The target is a DinB-like domain-containing protein from Flavobacterium.

Target sequence: MKTDCYLLLNELKEITKQNLQHATGFQSLSNEQLNYKPASQSWSVLQCLEHLNYYAAFYHPHLKKSILASTAEAETFKSGFWGSYLVKMVIPSGNSKKMKTFKSMDPSRSVLSADVLERFIESQEEMLDLIDRAYKINLNKGRIPVTFTKLIKLKTGDALRFMVYHNKRHIAQALRLV

Starting minibinder sequence: VSRRLRRLFRRLHRIFEENLGMDGDNPNPYAELEDYVEQMLSGDDDDDDDSSEEMEELIAALAALAAEEEEE

Predicted complex (target, then binder):
């Protein structure tokens, strides 16, 4: 995929604003609503958000480092293989209808507090700031490792794309519970 | 060799699905990696540095998975 860098960042910024709006809306829910699970192997709203908090804790420091190291802009972004692959996995398809919990990235199985939501909201405000800073960097550079292996690296633009769409995916999952 | 490579690709795909909190019942988990391999074999008119690094990363990931299978 090749695209204009400003068009890409504008899209990611709009999605992140929508993600933040949805997260802010969750503040009106009771603790019972936030922890509701339709089945024992399903995620609650807070479990979806805590899963995303684990990703923010990993990727945001790497994104900051990559943005600070960049010295030039590029007009066009070309997605790498791993970035395209990961983004395709998190965008809904007609074949993916089951919900499963992953132990390594699964938040606590116990009841979670509203503190999870507050941390997620802060992470989305930070994502907006990272996107704003990314307008002045070369999105085709950066070697950001993926969460489960250091063998695979992402371009800065791909890590931003992945994070924004991954957040969107699990927020949509959480919204179906409300 | 080709069969082993396909098996390693499917295993890598499942690792990604599990880490992302996705459904593991993808009916064609090899198709995404197959497209990548086809692109690499058809030639490269793009940035050579990026393509070379991603090939090395793929080889390293597959080699790590192959080493795990030999412990069986």
């Amino acid at each position: 995929m090749k695209t204009d860098c400003y068009l890409l960042l504008n899209e990611l910024k709009e999605i992140t604003k929508q993600n933040l709006q949805h997260a802010t809306g969750f503040q009106s829910l009771s603790n019972e609503q936030l922890n509701y699970k339709p089945a024992s192997q399903s995620w609650s709203v807070l479990q979806c958000l805590e899963h995303l908090n684990y990703y923010a804790a990993f990727y945001h420091p790497h994104l900051k480092k990559s943005i600070l190291a960049s010295t030039a802009e590029a007009e066009t972004f070309k997605s790498g293989f791993w970035g395209s692959y990961l983004v395709k996995m998190v965008i809904p398809s007609g074949n993916s209808k089951k919900m499963k919990t992953f132990k390594s990235m699964d938040p606590s199985r116990s009841v979670l507090s509203a503190d999870v939501l507050e941390r997620f909201i802060e992470s989305q405000e930070e994502m907006l700031d990272l996107i704003d800073r990314a307008y002045k960097i070369n999105l085709n550079k950066g070697r950001i490792p993926v969460t489960f292996t250091k063998l695979i690296k992402l371009k800065t633009g791909d890590a931003l794309r992945f994070m924004v769409y991954h957040n969107k995916r699990h927020i949509a999952q959480a919204l179906r519970l409300v | 060799v080709s069969r082993r490579l396909r098996r390693l690709f499917r295993r890598l795909h499942r690792i990604f699905e599990e880490n992302l909190g996705m459904d593991g019942d993808n009916p064609n988990p090899y198709a995404e990696l197959e497209d990548y391999v086809e692109q690499m074999l058809s030639g490269d008119d793009d940035d050579d540095d990026d393509s070379s690094e991603e090939m090395e990363e793929l080889i390293a990931a597959l080699a790590a998975l192959a080493a795990e299978e030999e412990e069986e």

All structures here are computer models, and every binding outcome is a prediction drawn from them, not a measurement.

## Mutant 1: E18K

Q: How does reversing a charge in the binder's first helix, with E18K, affect the design?

A: It scores about level with the starting design, which stays the current lead. E18 rests against target F102, whereas the lysine lies against M105, and binder A60 loses contact with target L151. Neither side chain forms a salt bridge with the target, which may explain why charge matters little here.

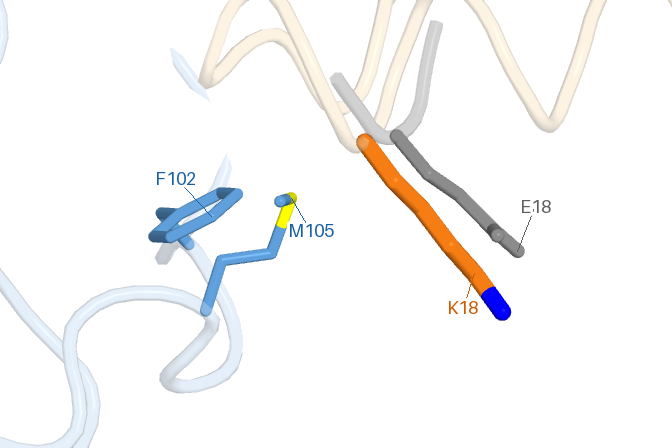
Binder change E18K near target F102 and M105, with the old side chain gray, the new one orange and target residues blue. Throughout, dashed lines are the polar contacts of just the one model drawn; the text follows the consensus of the predictions, so the two can differ.

## Mutant 2: F16Y

Q: What follows when F16Y adds a hydroxyl to a ring in the binder's first helix?

A: The change is predicted to impair binding severely and is dropped. F16 sits among target W82, Y85, L86, M89, F148 and I152. The mutant cannot be placed reliably, so its contacts are unknown, but a polar hydroxyl plausibly suits this greasy pocket poorly.

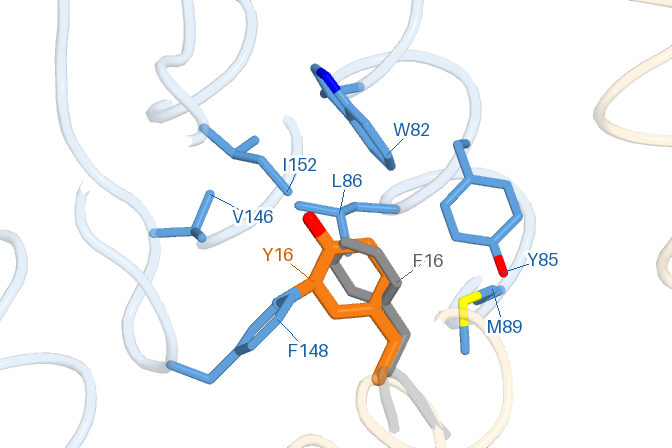
F16Y with target W82, Y85, L86, M89, F148 and I152.

## Mutant 3: P29A

Q: How does P29A, early in the binder's second helix, compare with the current lead?

A: It scores above it and becomes the current lead. The proline makes no consistent target contact, while alanine nestles against target Y85, K88 and M89, although binder L12 leaves target W82. A small, helix-friendly residue probably lets this turn settle closer to the target.

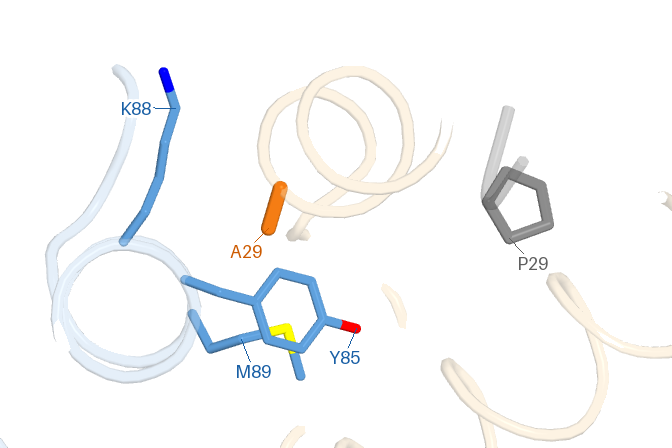
P29A with target Y85, K88 and M89, the old binder overlaid on the new pose.

## Mutant 4: L58Q

Q: What does L58Q do in the binder's third helix?

A: It is expected to hurt greatly and is not kept. Leucine's nonpolar contact with target W82 gives way to a hydrogen bond, and binder L62 now touches that tryptophan. Binder A29 loses target Y85 and K88, and binder D50 loses its salt bridge to target K155. The new bond seems a poor substitute for leucine's fit.

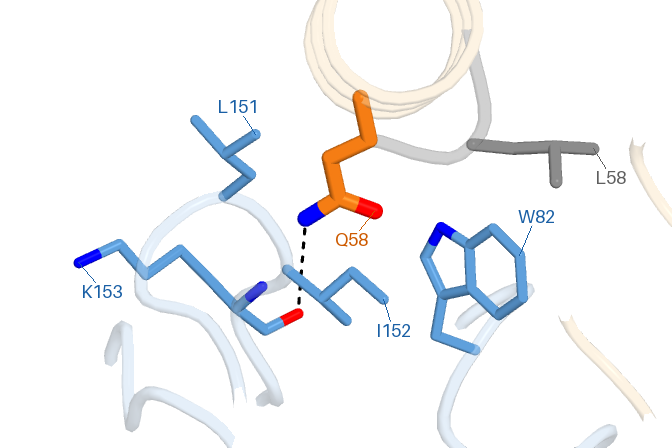
L58Q with target W82, L151, I152 and K153, the old binder overlaid on the new pose.

## Mutant 5: L20T

Q: How does the smaller, more polar side chain of L20T fare in the binder's first helix?

A: Predicted binding is essentially unchanged, and the current lead keeps leucine. Threonine still touches target M89 and F162 but not Y55, and binder H13 loses target M89. The hydrogen bonds to target H51, H166 and H170 come from the binder's backbone and survive, which may explain the tolerance.

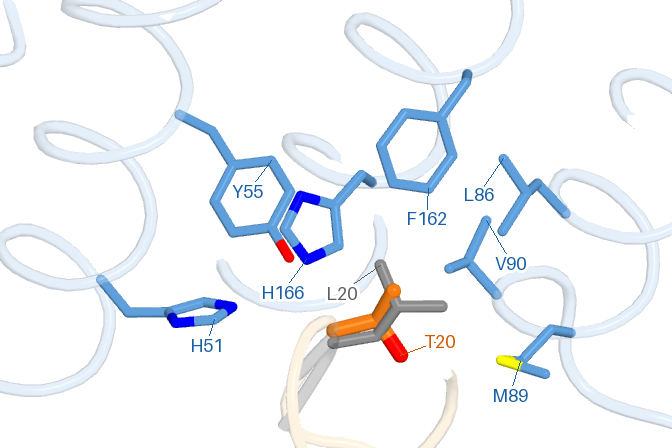
L20T with target H51, Y55, M89, F162 and H166.

## Mutant 6: F16W, E32Y, L58H

Q: What happens when F16W, E32Y and L58H alter all three binder helices together?

A: The mutant scores far below the current lead and is discarded. W16 keeps the pocket contacts and adds target V146. Y32 lies along target F81, S84, Y85 and K88 but gives up the salt bridge to K88, while H58 touches target F81 as well as W82. Binder D48, D50 and E53 lose salt bridges to target K78, K155 and R143, respectively. Those losses may outweigh the added ring contacts, but no single change can be blamed.

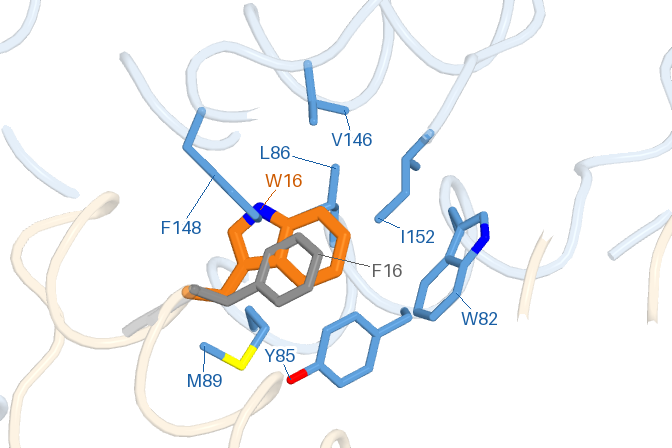
F16W with target W82, Y85, L86, V146, F148 and I152.

## Mutant 7: N19L

Q: How does N19L, swapping an amide for a nonpolar group in the binder's first helix, turn out?

A: It is predicted to impair binding, so asparagine stays. Both residues touch target F148 and hydrogen-bond through their backbone to target Y55. The contacts do not explain the decline.

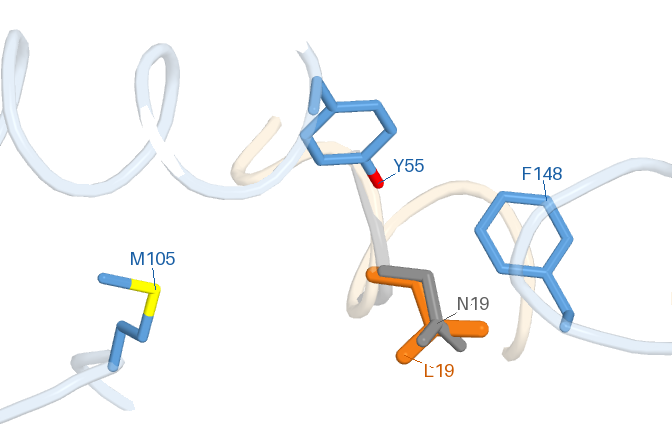
N19L with target Y55, M105 and F148.

## Mutant 8: L58V

Q: What is the effect of L58V, a shorter nonpolar side chain in the binder's third helix?

A: This mutant scores below the current lead and is set aside. Valine touches target F81 as well as W82, and binder L12 regains W82. However, binder H13 no longer rests on target Y85, and the salt bridges from binder D48 and D50 disappear. Taken with L58Q, this suggests that leucine's shape matters as well as its greasiness.

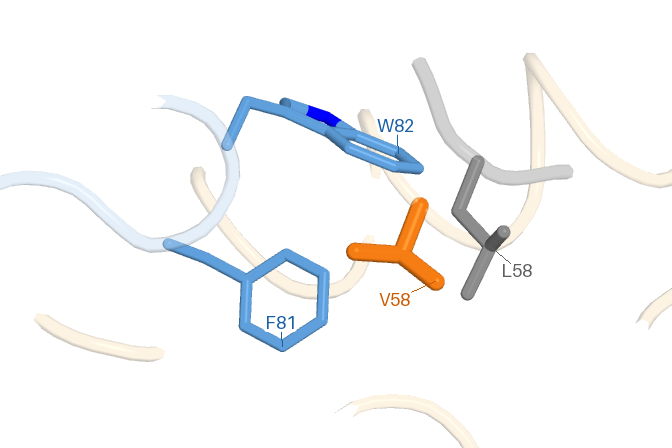
L58V with target F81 and W82.

## Mutant 9: P27E

Q: What comes of P27E at the start of the binder's second helix?

A: The change is expected to help, and the current lead now carries it with P29A. Proline only grazes target N95, and glutamate has no lasting target partner, so contacts do not account for the gain. A negative charge can stabilize a helix's amino end, which is one possible reason.

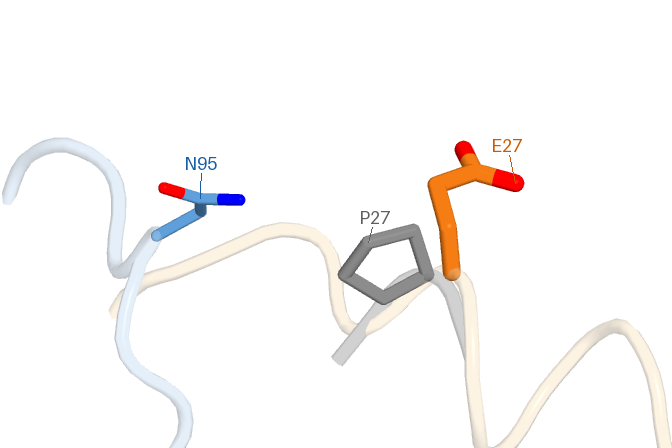
P27E with target N95.

## Mutant 10: G21L, D25Y, E54F

Q: How do G21L in a binder loop, D25Y in its strand and E54F in its third helix perform together?

A: The combination is expected to hurt, and none is kept. G21 skims target W43, H51, F102 and H170, whereas leucine meets V90. D25 brushes target K97, whereas tyrosine leans on M99. F54 still touches target F81 and W82 but loses G80 and glutamate's hydrogen bonds to the F81 and W82 backbone. Losing those bonds is a plausible cost, though it is not tested alone.

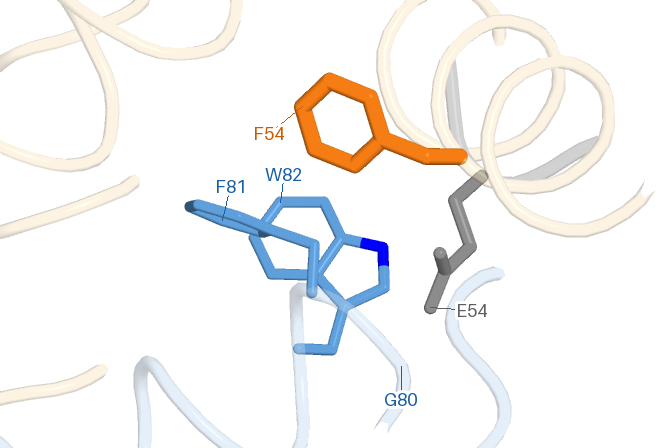
E54F with target G80, F81 and W82.

## Mutant 11: G24F, N28D, Y36F

Q: What results from G24F in the binder's strand, with N28D and Y36F in its second helix?

A: Together they are predicted to improve binding, and all three join the current lead. F24 lies against target K97 and K98, which glycine hardly reaches; lysine's long carbon chain can suit a ring. N28 only brushes target K88, whereas D28 sits against it and hydrogen-bonds to target S93 and N95. F36 keeps tyrosine's contact with target F81. The credit cannot be divided among them.

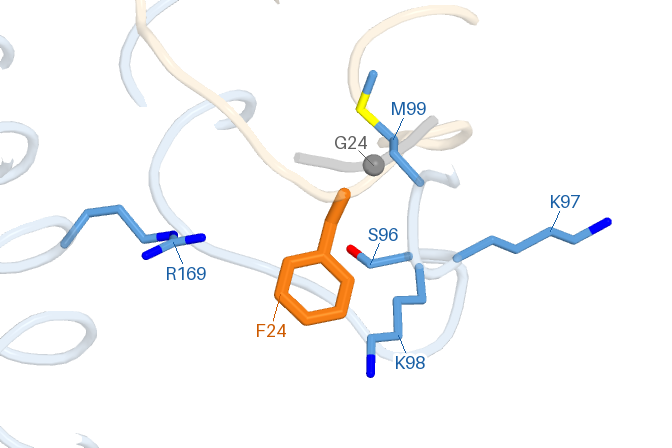
G24F with target S96, K97, K98, M99 and R169.

## Mutant 12: D28I, E53R, A60S

Q: Where does the design stand with D28I in the binder's second helix, plus E53R and A60S in its third?

A: It scores about the same as the current lead, which is retained. I28 loses the bonds to target S93 and N95 and only grazes K88. R53 replaces a salt bridge with a like-charge contact to target R143, and S60 stays against target L151. Binder R14 also nears the similarly charged target K100, and binder M22 leaves target H170. The contacts do not explain the even result, but the lost polar bonds appear dispensable in this combination.

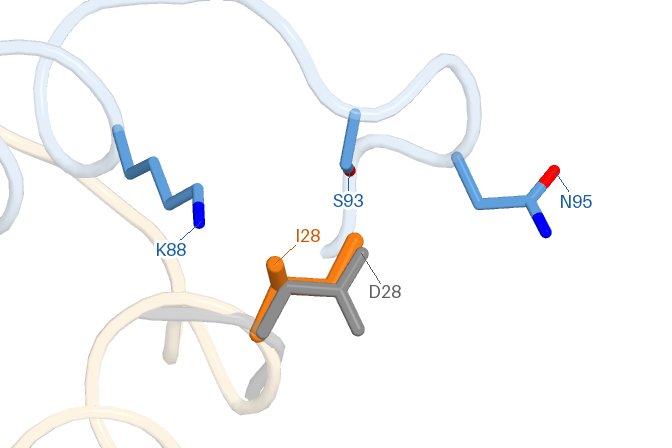
D28I with target K88, S93 and N95.

## Mutant 13: N26P

Q: What does N26P do at the end of the binder's strand?

A: A large loss of binding is predicted, and asparagine is kept. N26 hydrogen-bonds to the backbone of target K88. No trustworthy pose emerges for the mutant, but proline cannot donate that bond, and its rigid ring may distort the strand.

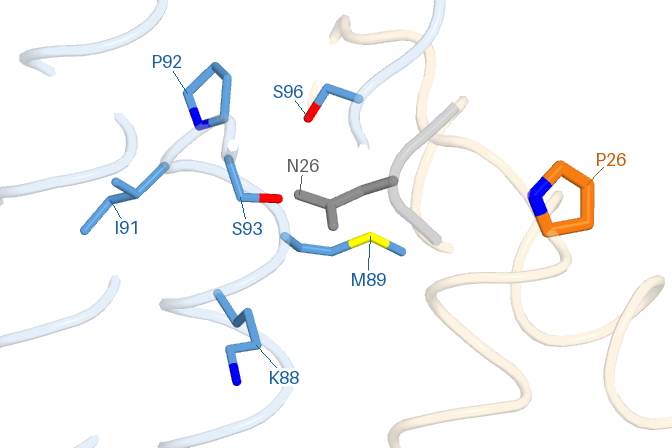
N26P with target K88, M89, I91, P92, S93 and S96, the mutant overlaid on the earlier design's pose.

## Mutant 14: F16Y

Q: How does F16Y fare in the first helix of the current lead?

A: It scores below the current lead and is dropped, though the decline is smaller than before. Tyrosine keeps target W82, Y85, F148 and I152 but exchanges L86 for M89, and binder I15 loses target F148. The ring seems to shift to accommodate its hydroxyl.

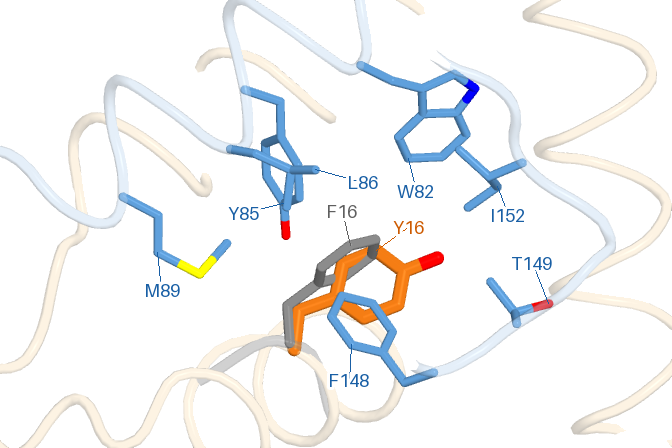
F16Y with target W82, Y85, L86, M89, F148 and I152.

## Mutant 15: L33A

Q: What follows from trimming a side chain in the binder's second helix with L33A?

A: The change is expected to hurt badly, so leucine remains. L33 spans target F81 and Y85, while alanine reaches only Y85. Binder E54 also loses its contact and backbone bond with target W82, and binder E57 leaves target L151. Leucine's bulk probably helps seat the neighboring helix too.

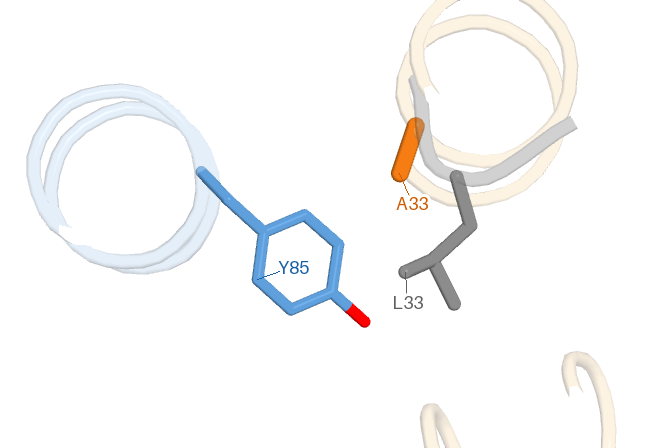
L33A with target Y85, the old binder overlaid on the new pose.

## What the target wants

The best design is mutant 11, carrying G24F, P27E, N28D, P29A and Y36F. It scores far above the start, with a confidently modeled interface.

Final sequence: VSRRLRRLFRRLHRIFEENLGMDFDNEDAYAELEDFVEQMLSGDDDDDDDSSEEMEELIAALAALAAEEEEE

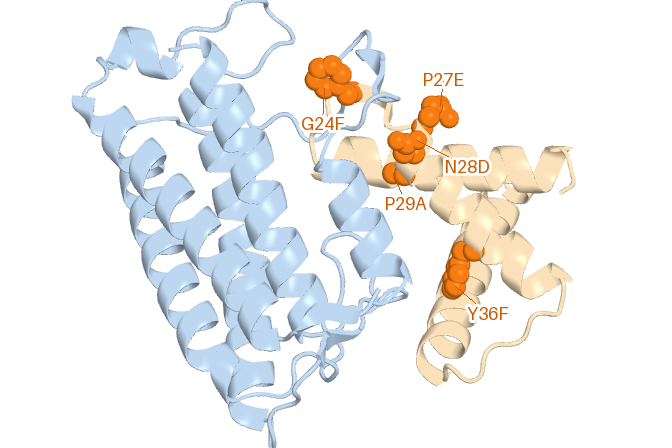
The final complex, with the target pale blue, the binder pale orange and side chains that differ from the start as orange spheres.

The predictions favor well-fitted nonpolar side chains around target F81, W82, Y85 and F148: phenylalanine at binder position 16, leucine at 33 and 58, and alanine at 29 beside target K88 and M89. They also favor asparagine at binder 19 and 26, the latter bonding to the target backbone, and glutamate at 27. Binder F24, D28 and F36 are supported only as a group, and the case for E54 likewise rests on a combined mutant. Binder positions 18 and 20 tolerate the substitutions tried.

The models argue against a hydroxyl on the binder's ring at 16, proline at 26, 27 or 29, leucine at 19, alanine at 33, and glutamine or valine at 58. A new contact is no guarantee of better predicted binding, especially when contacts elsewhere are lost.